Researcher: The target is a bacterial HigB family toxin from a type II toxin-antitoxin system: MSLPVNNEWETSLKAWYKITKAAKWEHLLDLRQTFPSADSVGTCIVFNIHGNKCRLITRINFKWQLVYTLHVLDHAEYDNGRWKNDCDCD

The starting design is a 73-residue minibinder: MLLKEIIERLEKAYTLGVSESIREFEEALELTKDDREAFVIVLGKIIEYMKKRGDIVEASGGKIIVFPKELLN

Predicted complex (target, then binder):
């Protein structure tokens, strides 16, 4: 499966995908055992990909095991904060 | 709420923004959680509609991972 990202981060995002696909997380603490640097911001979960060069913004429903990849951001886009509009339900 | 009404709501929802459509999808799953036949139908429609709008949907190992069309551009 090919991820819709630039070549610089592709390997790291594929690794994230492979790990996430195999995981069975029941809650955030389970997820943090797999990805210790993951953080929750509102309804979103943020992963550090390729060090701090890429942030993957997701929404994860643990009950239904649904993982939505909302944004793949560089540092400037992450600091911009516009992605938070998808993370606060109002 | 009747299954027919839930499906009609889903059909409208997939044209919404990503966050709004996800909320509608999750609500539909919750509304049908106690009726296995209805739940399977609703889940199938959700996957169908995500794919129809251009999302890449990877379903494997009891998990669904979605790459919304907006992410590709």
């Amino acid at each position: 499966m090919s991820l819709p990202v630039n070549n610089e981060w592709e390997t790291s995002l594929k690794a994230w995908y492979k790990i996430t696909k195999a995981a069975k997380w029941e809650h955030l603490l389970d997820l943090r055992q797999t990805f210790p640097s993951a953080d929750s911001v509102g309804t979103c979960i943020v992963f550090n990909i390729h060090g701090n060069k890429c942030r993957l913004i997701t929404r994860i429903n643990f009950k239904w095991q649904l993982v939505y990849t909302l944004h793949v951001l560089d540092h400037a886009e992450y600091d911009n904060g516009r992605w938070k509009n998808d993370c606060d339900c109002d | 709420m009747l299954l027919k009404e839930i499906i009609e709501r889903l059909e409208k929802a997939y044209t919404l923004g990503v966050s709004e459509s996800i909320r509608e999808f999750e609500e539909a799953l919750e509304l049908t959680k106690d009726d296995r036949e209805a739940f399977v139908i609703v889940l199938g429609k959700i996957i169908e509609y995500m794919k129809k709008r251009g999302d890449i949907v990877e379903a494997s190992g009891g998990k669904i991972i979605v790459f919304p069309k907006e992410l590709l551009n």

How does it sit?

Modeller: The structures are predictions, and every change in binding is calculated from them, not measured. The binder's second strand pairs with a target strand, Ile64 and Val66 making backbone hydrogen bonds to target Gln65, Val67 and Thr69. Binder Ile65 and Phe67 rest on Tyr17 in a target helix. From the binder's second helix, Glu26 and Glu30 form salt bridges with target Arg59 and Lys63, while Leu29 lies against target Trp64.

Researcher: What does the first step, R23Y+E58P+V66L, do?

Modeller: The modelled interface deteriorates, so the start remains the parent sequence. Tyr23 removes a positive charge near target Arg59 but finds no lasting contact, and Leu66 keeps the strand pairing. Pro58 all but leaves target Tyr17 and, lacking a backbone NH, may disturb the binder's first strand.

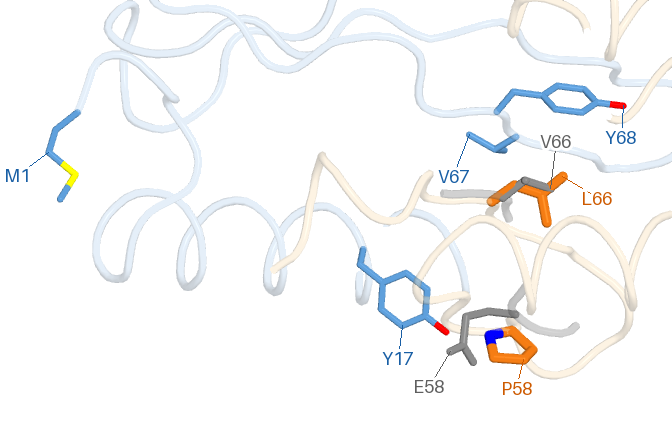
V66L and E58P near target Tyr17, Val67 and Tyr68, with old side chains gray, new ones orange and target residues blue. In every panel, a dashed line is a polar contact in that particular model; the discussion ignores those that don't recur across predictions.

Researcher: And V18T+F67W+P68S?

Modeller: The modelled interface improves, and all three edits enter the parent sequence. The larger Trp67 ring keeps target Tyr17 and Thr69, trading Met1 for Leu3 and Trp16. Ser68, unlike proline, has a backbone NH, and extends the pairing with target Thr69. Both plausibly help, while Thr18, like the valine, only grazes target Leu70.

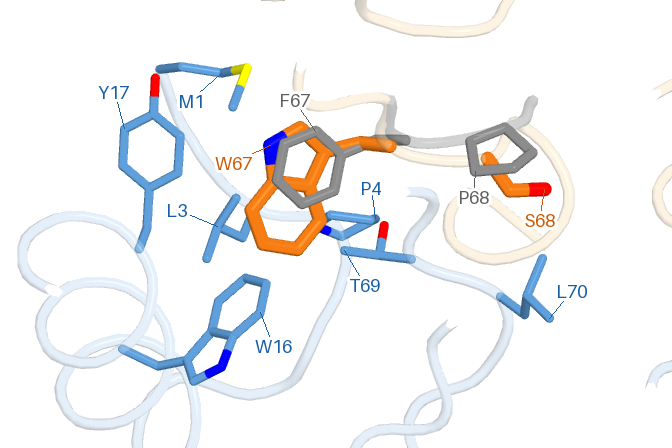
F67W and P68S with target Leu3, Trp16, Tyr17 and Thr69.

Researcher: What about G62D+L71F?

Modeller: The modelled interface deteriorates, despite a new salt bridge from Asp62 to target Lys24 and Phe71 reaching target Leu56. Binder Ile65 loses target Val67. Perhaps the loop before the pairing strand needs glycine's flexibility, or the ring is too bulky.

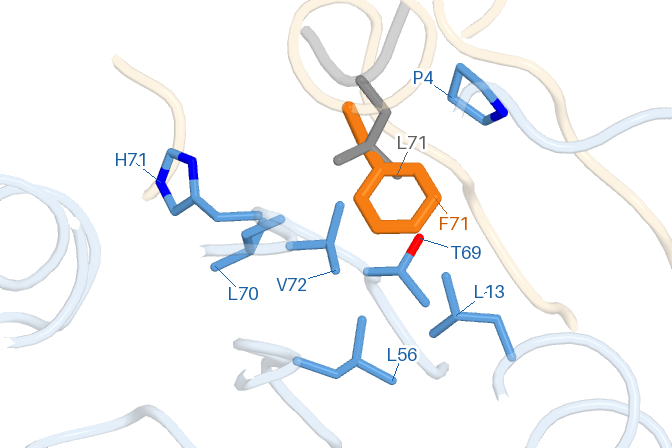
L71F among target Leu56, Thr69, Leu70, His71 and Val72.

Researcher: How does F25L+E30R fare?

Modeller: It makes the modelled interface deteriorate. Reversing the charge at binder position 30 removes the salt bridge to target Lys63, a likely cost. Leu25 also loses the phenylalanine's faint touch on target Tyr68.

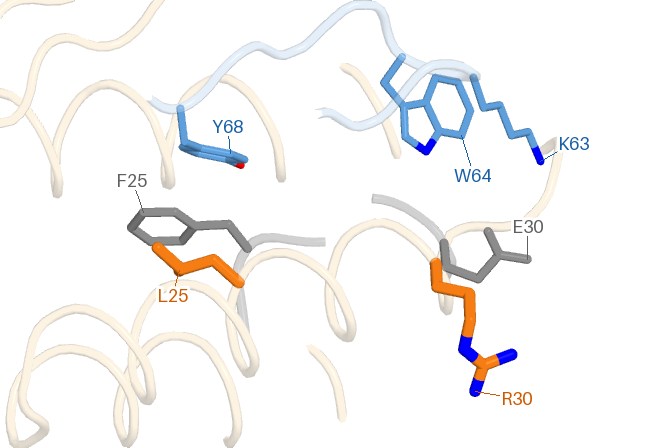
E30R and F25L near target Lys63, Trp64 and Tyr68.

Researcher: What follows from L29G+E58I+I65V?

Modeller: The modelled interface deteriorates sharply, and the binder cannot be placed reliably, so its new contacts are unknown. Glycine removes the side chain that lay on target Trp64 and may loosen the helix, while valine shortens one that met target Tyr17, Lys21 and Val67.

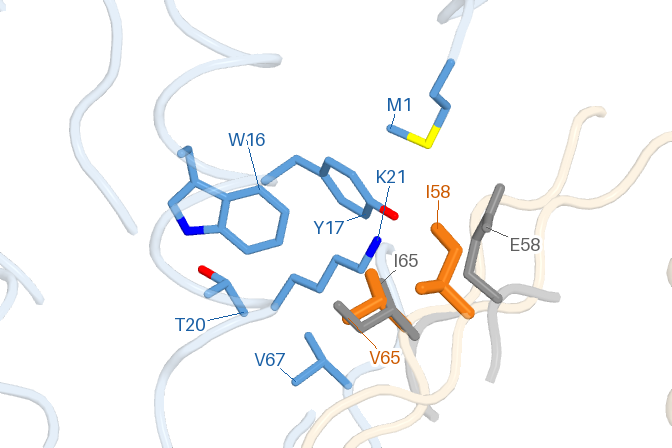
I65V and E58I with target Tyr17, Lys21 and Val67.

Researcher: Take K33L+E58K.

Modeller: Here the modelled interface deteriorates. Leu33 stays on target Trp64 and removes a like charge beside target Lys63, which ought to be favorable. Lys58 keeps target Tyr17 but loses Met1, and its positive charge may suit the spot poorly.

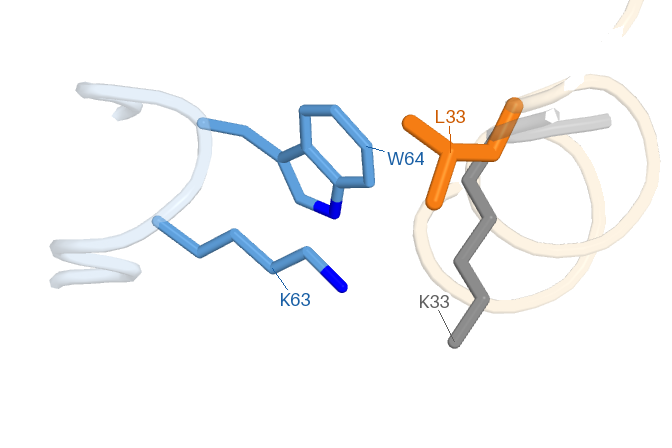
K33L beside target Lys63 and Trp64.

Researcher: What happens with T18L+W67Y+E70K?

Modeller: There is a large deterioration in the modelled interface. Leu18 gains target Leu70, and Lys70 meets target His71 where the glutamate sat near the like-charged target Asp86. But Tyr67 lets go of target Leu3 and Trp16, suggesting that this patch needs tryptophan's broader ring.

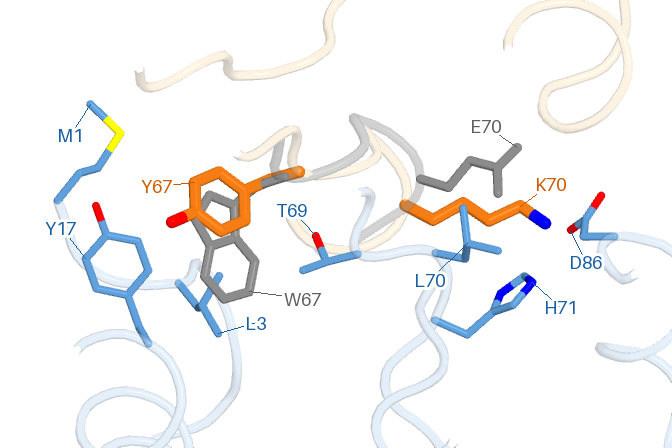
W67Y and E70K near target Leu3, Tyr17, His71 and Asp86.

Researcher: And I56E+K63R+L72Y?

Modeller: The modelled interface deteriorates. Arg63 adds a hydrogen bond to the backbone of target Thr20 but gives up the lysine's packing against target Thr20 and Lys21, possibly a poor exchange. Tyr72 keeps target Pro4, and position 56 has no stable contact either way.

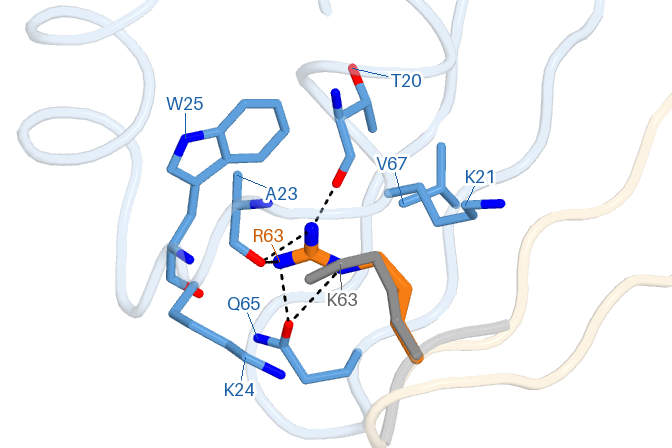
K63R with target Thr20, Lys21, Ala23 and Gln65.

Researcher: What does I22V+E26D give?

Modeller: A modelled interface that deteriorates. Val22 still lies against target Arg59 and Tyr68. Asp26 keeps the salt bridge to target Arg59 but loses both the hydrogen bond and the packing with target Asn61, so glutamate's extra length probably matters.

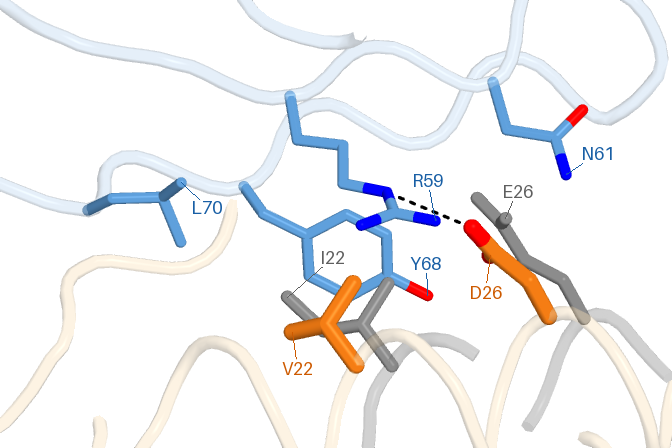
E26D and I22V near target Arg59, Asn61 and Tyr68.

Researcher: And I22V+L71V?

Modeller: The modelled interface improves greatly, and both edits join the parent sequence. Each valine keeps its partners, Val71 touching target Thr69 through Val72. Elsewhere, binder Thr18 and Asp55 gain target Tyr68 and binder Met50 gains target Leu66, though Ile65 loses target Val67. Smaller side chains may let the binder settle closer, but neither edit appears alone.

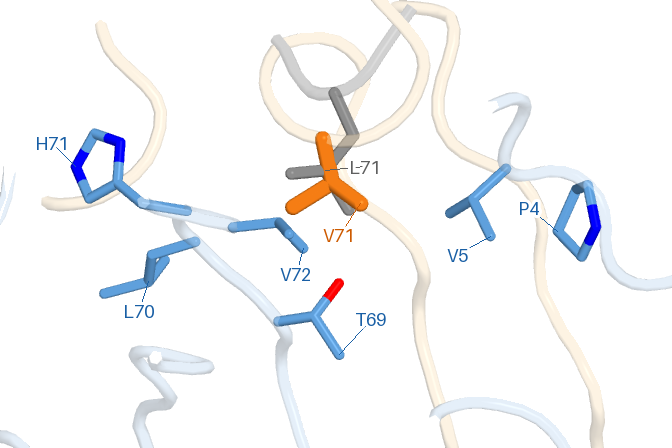
L71V against target Thr69, Leu70, His71 and Val72.

Researcher: How about S19V+I64L?

Modeller: With these, the modelled interface deteriorates. Val19 gains target Leu70 but has no hydroxyl, and the serine's hydrogen bond to the backbone of target Asp86 disappears. Leu64 preserves the strand pairing, though binder Met50 slips off target Leu66 and binder Lys63 off target Thr20.

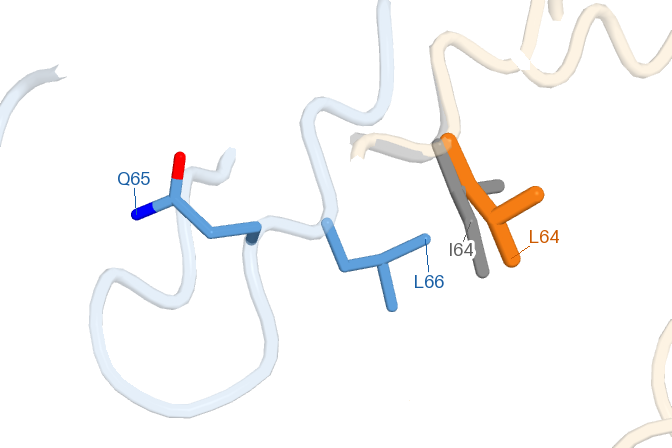
I64L beside target Gln65 and Leu66.

Researcher: What comes of R23K+L29F+G44K?

Modeller: The modelled interface deteriorates markedly. Lys23 keeps the salt bridge that arginine now makes with target Asp88, Phe29 stays on target Trp64, and Lys44 has no regular target partner. Binder Met50 and Asp55 lose packing on target Leu66 and Tyr68. A lysine replacing glycine might crowd the binder's own helices.

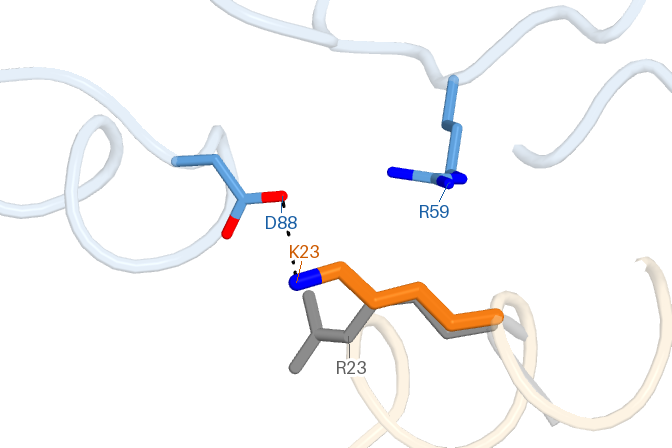
R23K near target Arg59 and Asp88.

Researcher: And E58M+S60H?

Modeller: The modelled interface deteriorates steeply, although both positions gain contacts. Met58 adds target Pro4, and His60 hydrogen-bonds to target Tyr17 and leans on Lys21. Binder Met50 and Asp55 again lose packing, so added bulk here may shift the binder along the target strand.

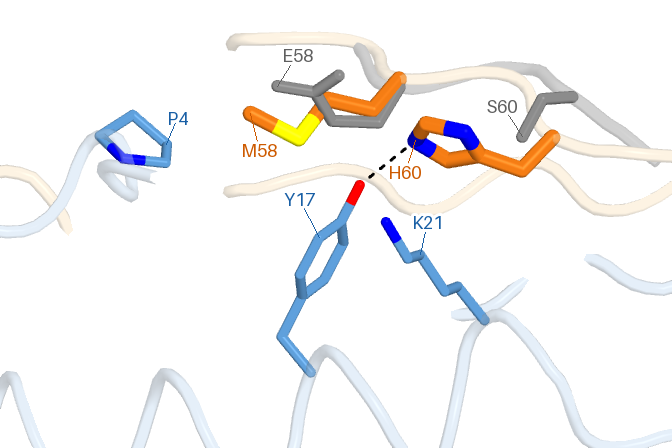
E58M and S60H with target Pro4, Tyr17 and Lys21.

Researcher: What about I7L+S19V+K51R?

Modeller: This step makes the modelled interface deteriorate. Positions 7 and 51 make no lasting target contact before or after, and the same Met50 and Asp55 packing goes. Val19 again trades the hydrogen bond to target Asp86 for nonpolar contact, strengthening the case for serine without proving it.

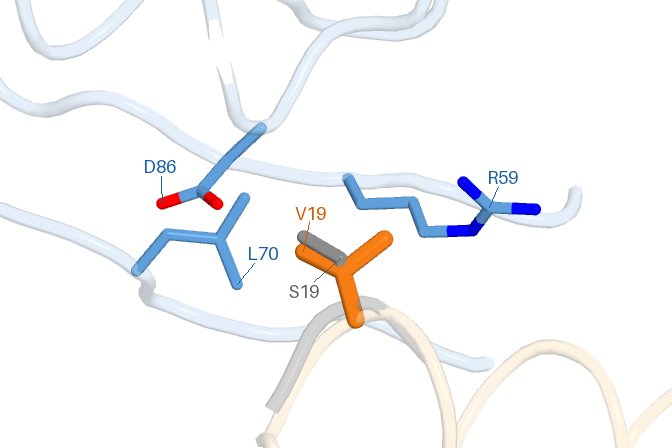
S19V near target Arg59, Leu70 and Asp86.

Researcher: How does R23K+L29F+A38R compare?

Modeller: The modelled interface deteriorates, though less than when G44K accompanies the same pair. Lys23 and Phe29 retain target Asp88 and Trp64, and Arg38 holds nothing on the target. Apart from binder Met50 leaving target Leu66, the contacts explain little.

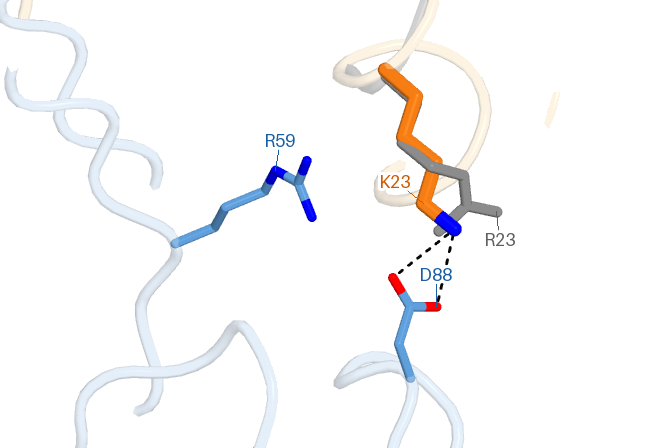
R23K alongside target Arg59 and Asp88.

Researcher: And R23Y+K33R+I64L?

Modeller: The deterioration of the modelled interface is large. Tyr23 hydrogen-bonds to target Arg59 and Asp88 but gives up the salt bridge. Arg33 and Leu64 keep the old contacts, while binder Thr18, Ser19 and Met50 each lose one. The damage may be shared.

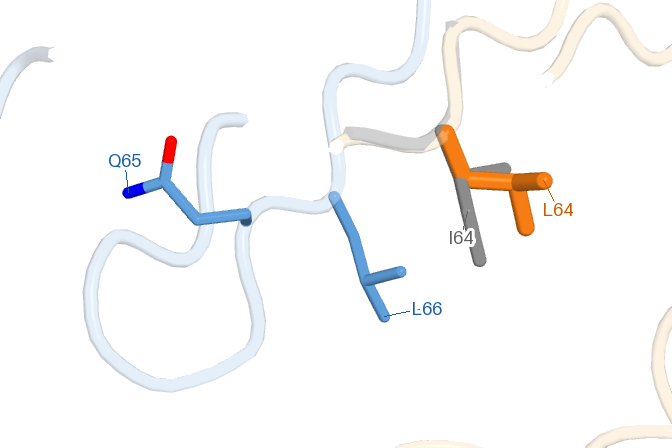
I64L next to target Gln65 and Leu66.

Researcher: What does E30M+I65L+V71P do?

Modeller: The modelled interface deteriorates badly. Neutral Met30 touches target Lys63 without a salt bridge, and Pro71 loses the whole stretch from target Thr69 to Val72. Both losses probably count, whereas Leu65 keeps the isoleucine's partners.

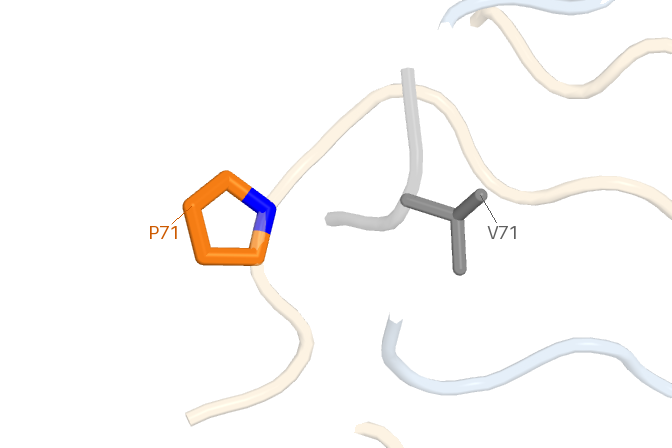
V71P, with the old binder laid onto the new pose and no target residue near enough to draw.

Researcher: Which design comes out best, and what does this target want?

Modeller: The best carries V18T+I22V+F67W+P68S+L71V, and its modelled interface is confidently placed and greatly improved over the start: MLLKEIIERLEKAYTLGTSESVREFEEALELTKDDREAFVIVLGKIIEYMKKRGDIVEASGGKIIVWSKEVLN

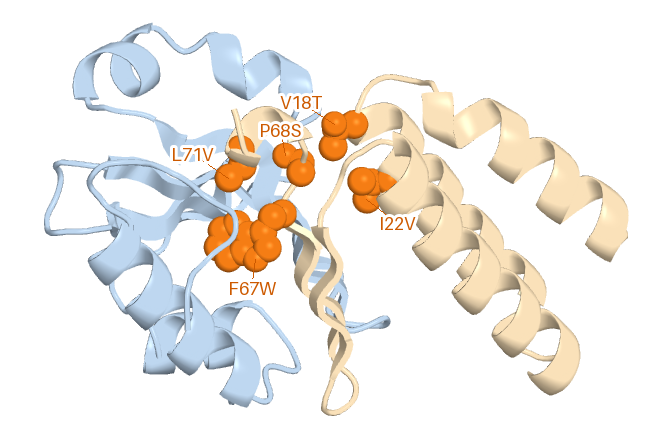
The whole final complex, target pale blue and binder pale orange, with side chains that differ from the start as orange spheres.

Since the edits come in groups, preferences at single positions are inferences. The predictions favor backbone pairing from binder Ile64, Val66 and Ser68 to the target strand between Gln65 and Thr69. Beside it, they favor a broad aromatic at binder position 67, covering target Leu3, Trp16 and Tyr17, and compact valines at 22 and 71. Binder Leu29 and Phe39 supply nonpolar cover for target Trp64, and Met50 for target Leu66 and Tyr68.

The polar contacts appear to want glutamates at binder positions 26 and 30, facing target Arg59, Asn61 and Lys63, serine at 19 for target Asp86, and arginine at 23 for target Asp88. The predictions disfavor proline at 58 or 71, a smaller ring at 67, loss of the acid at 30, and added bulk around 58 and 60, even when it brings new contacts.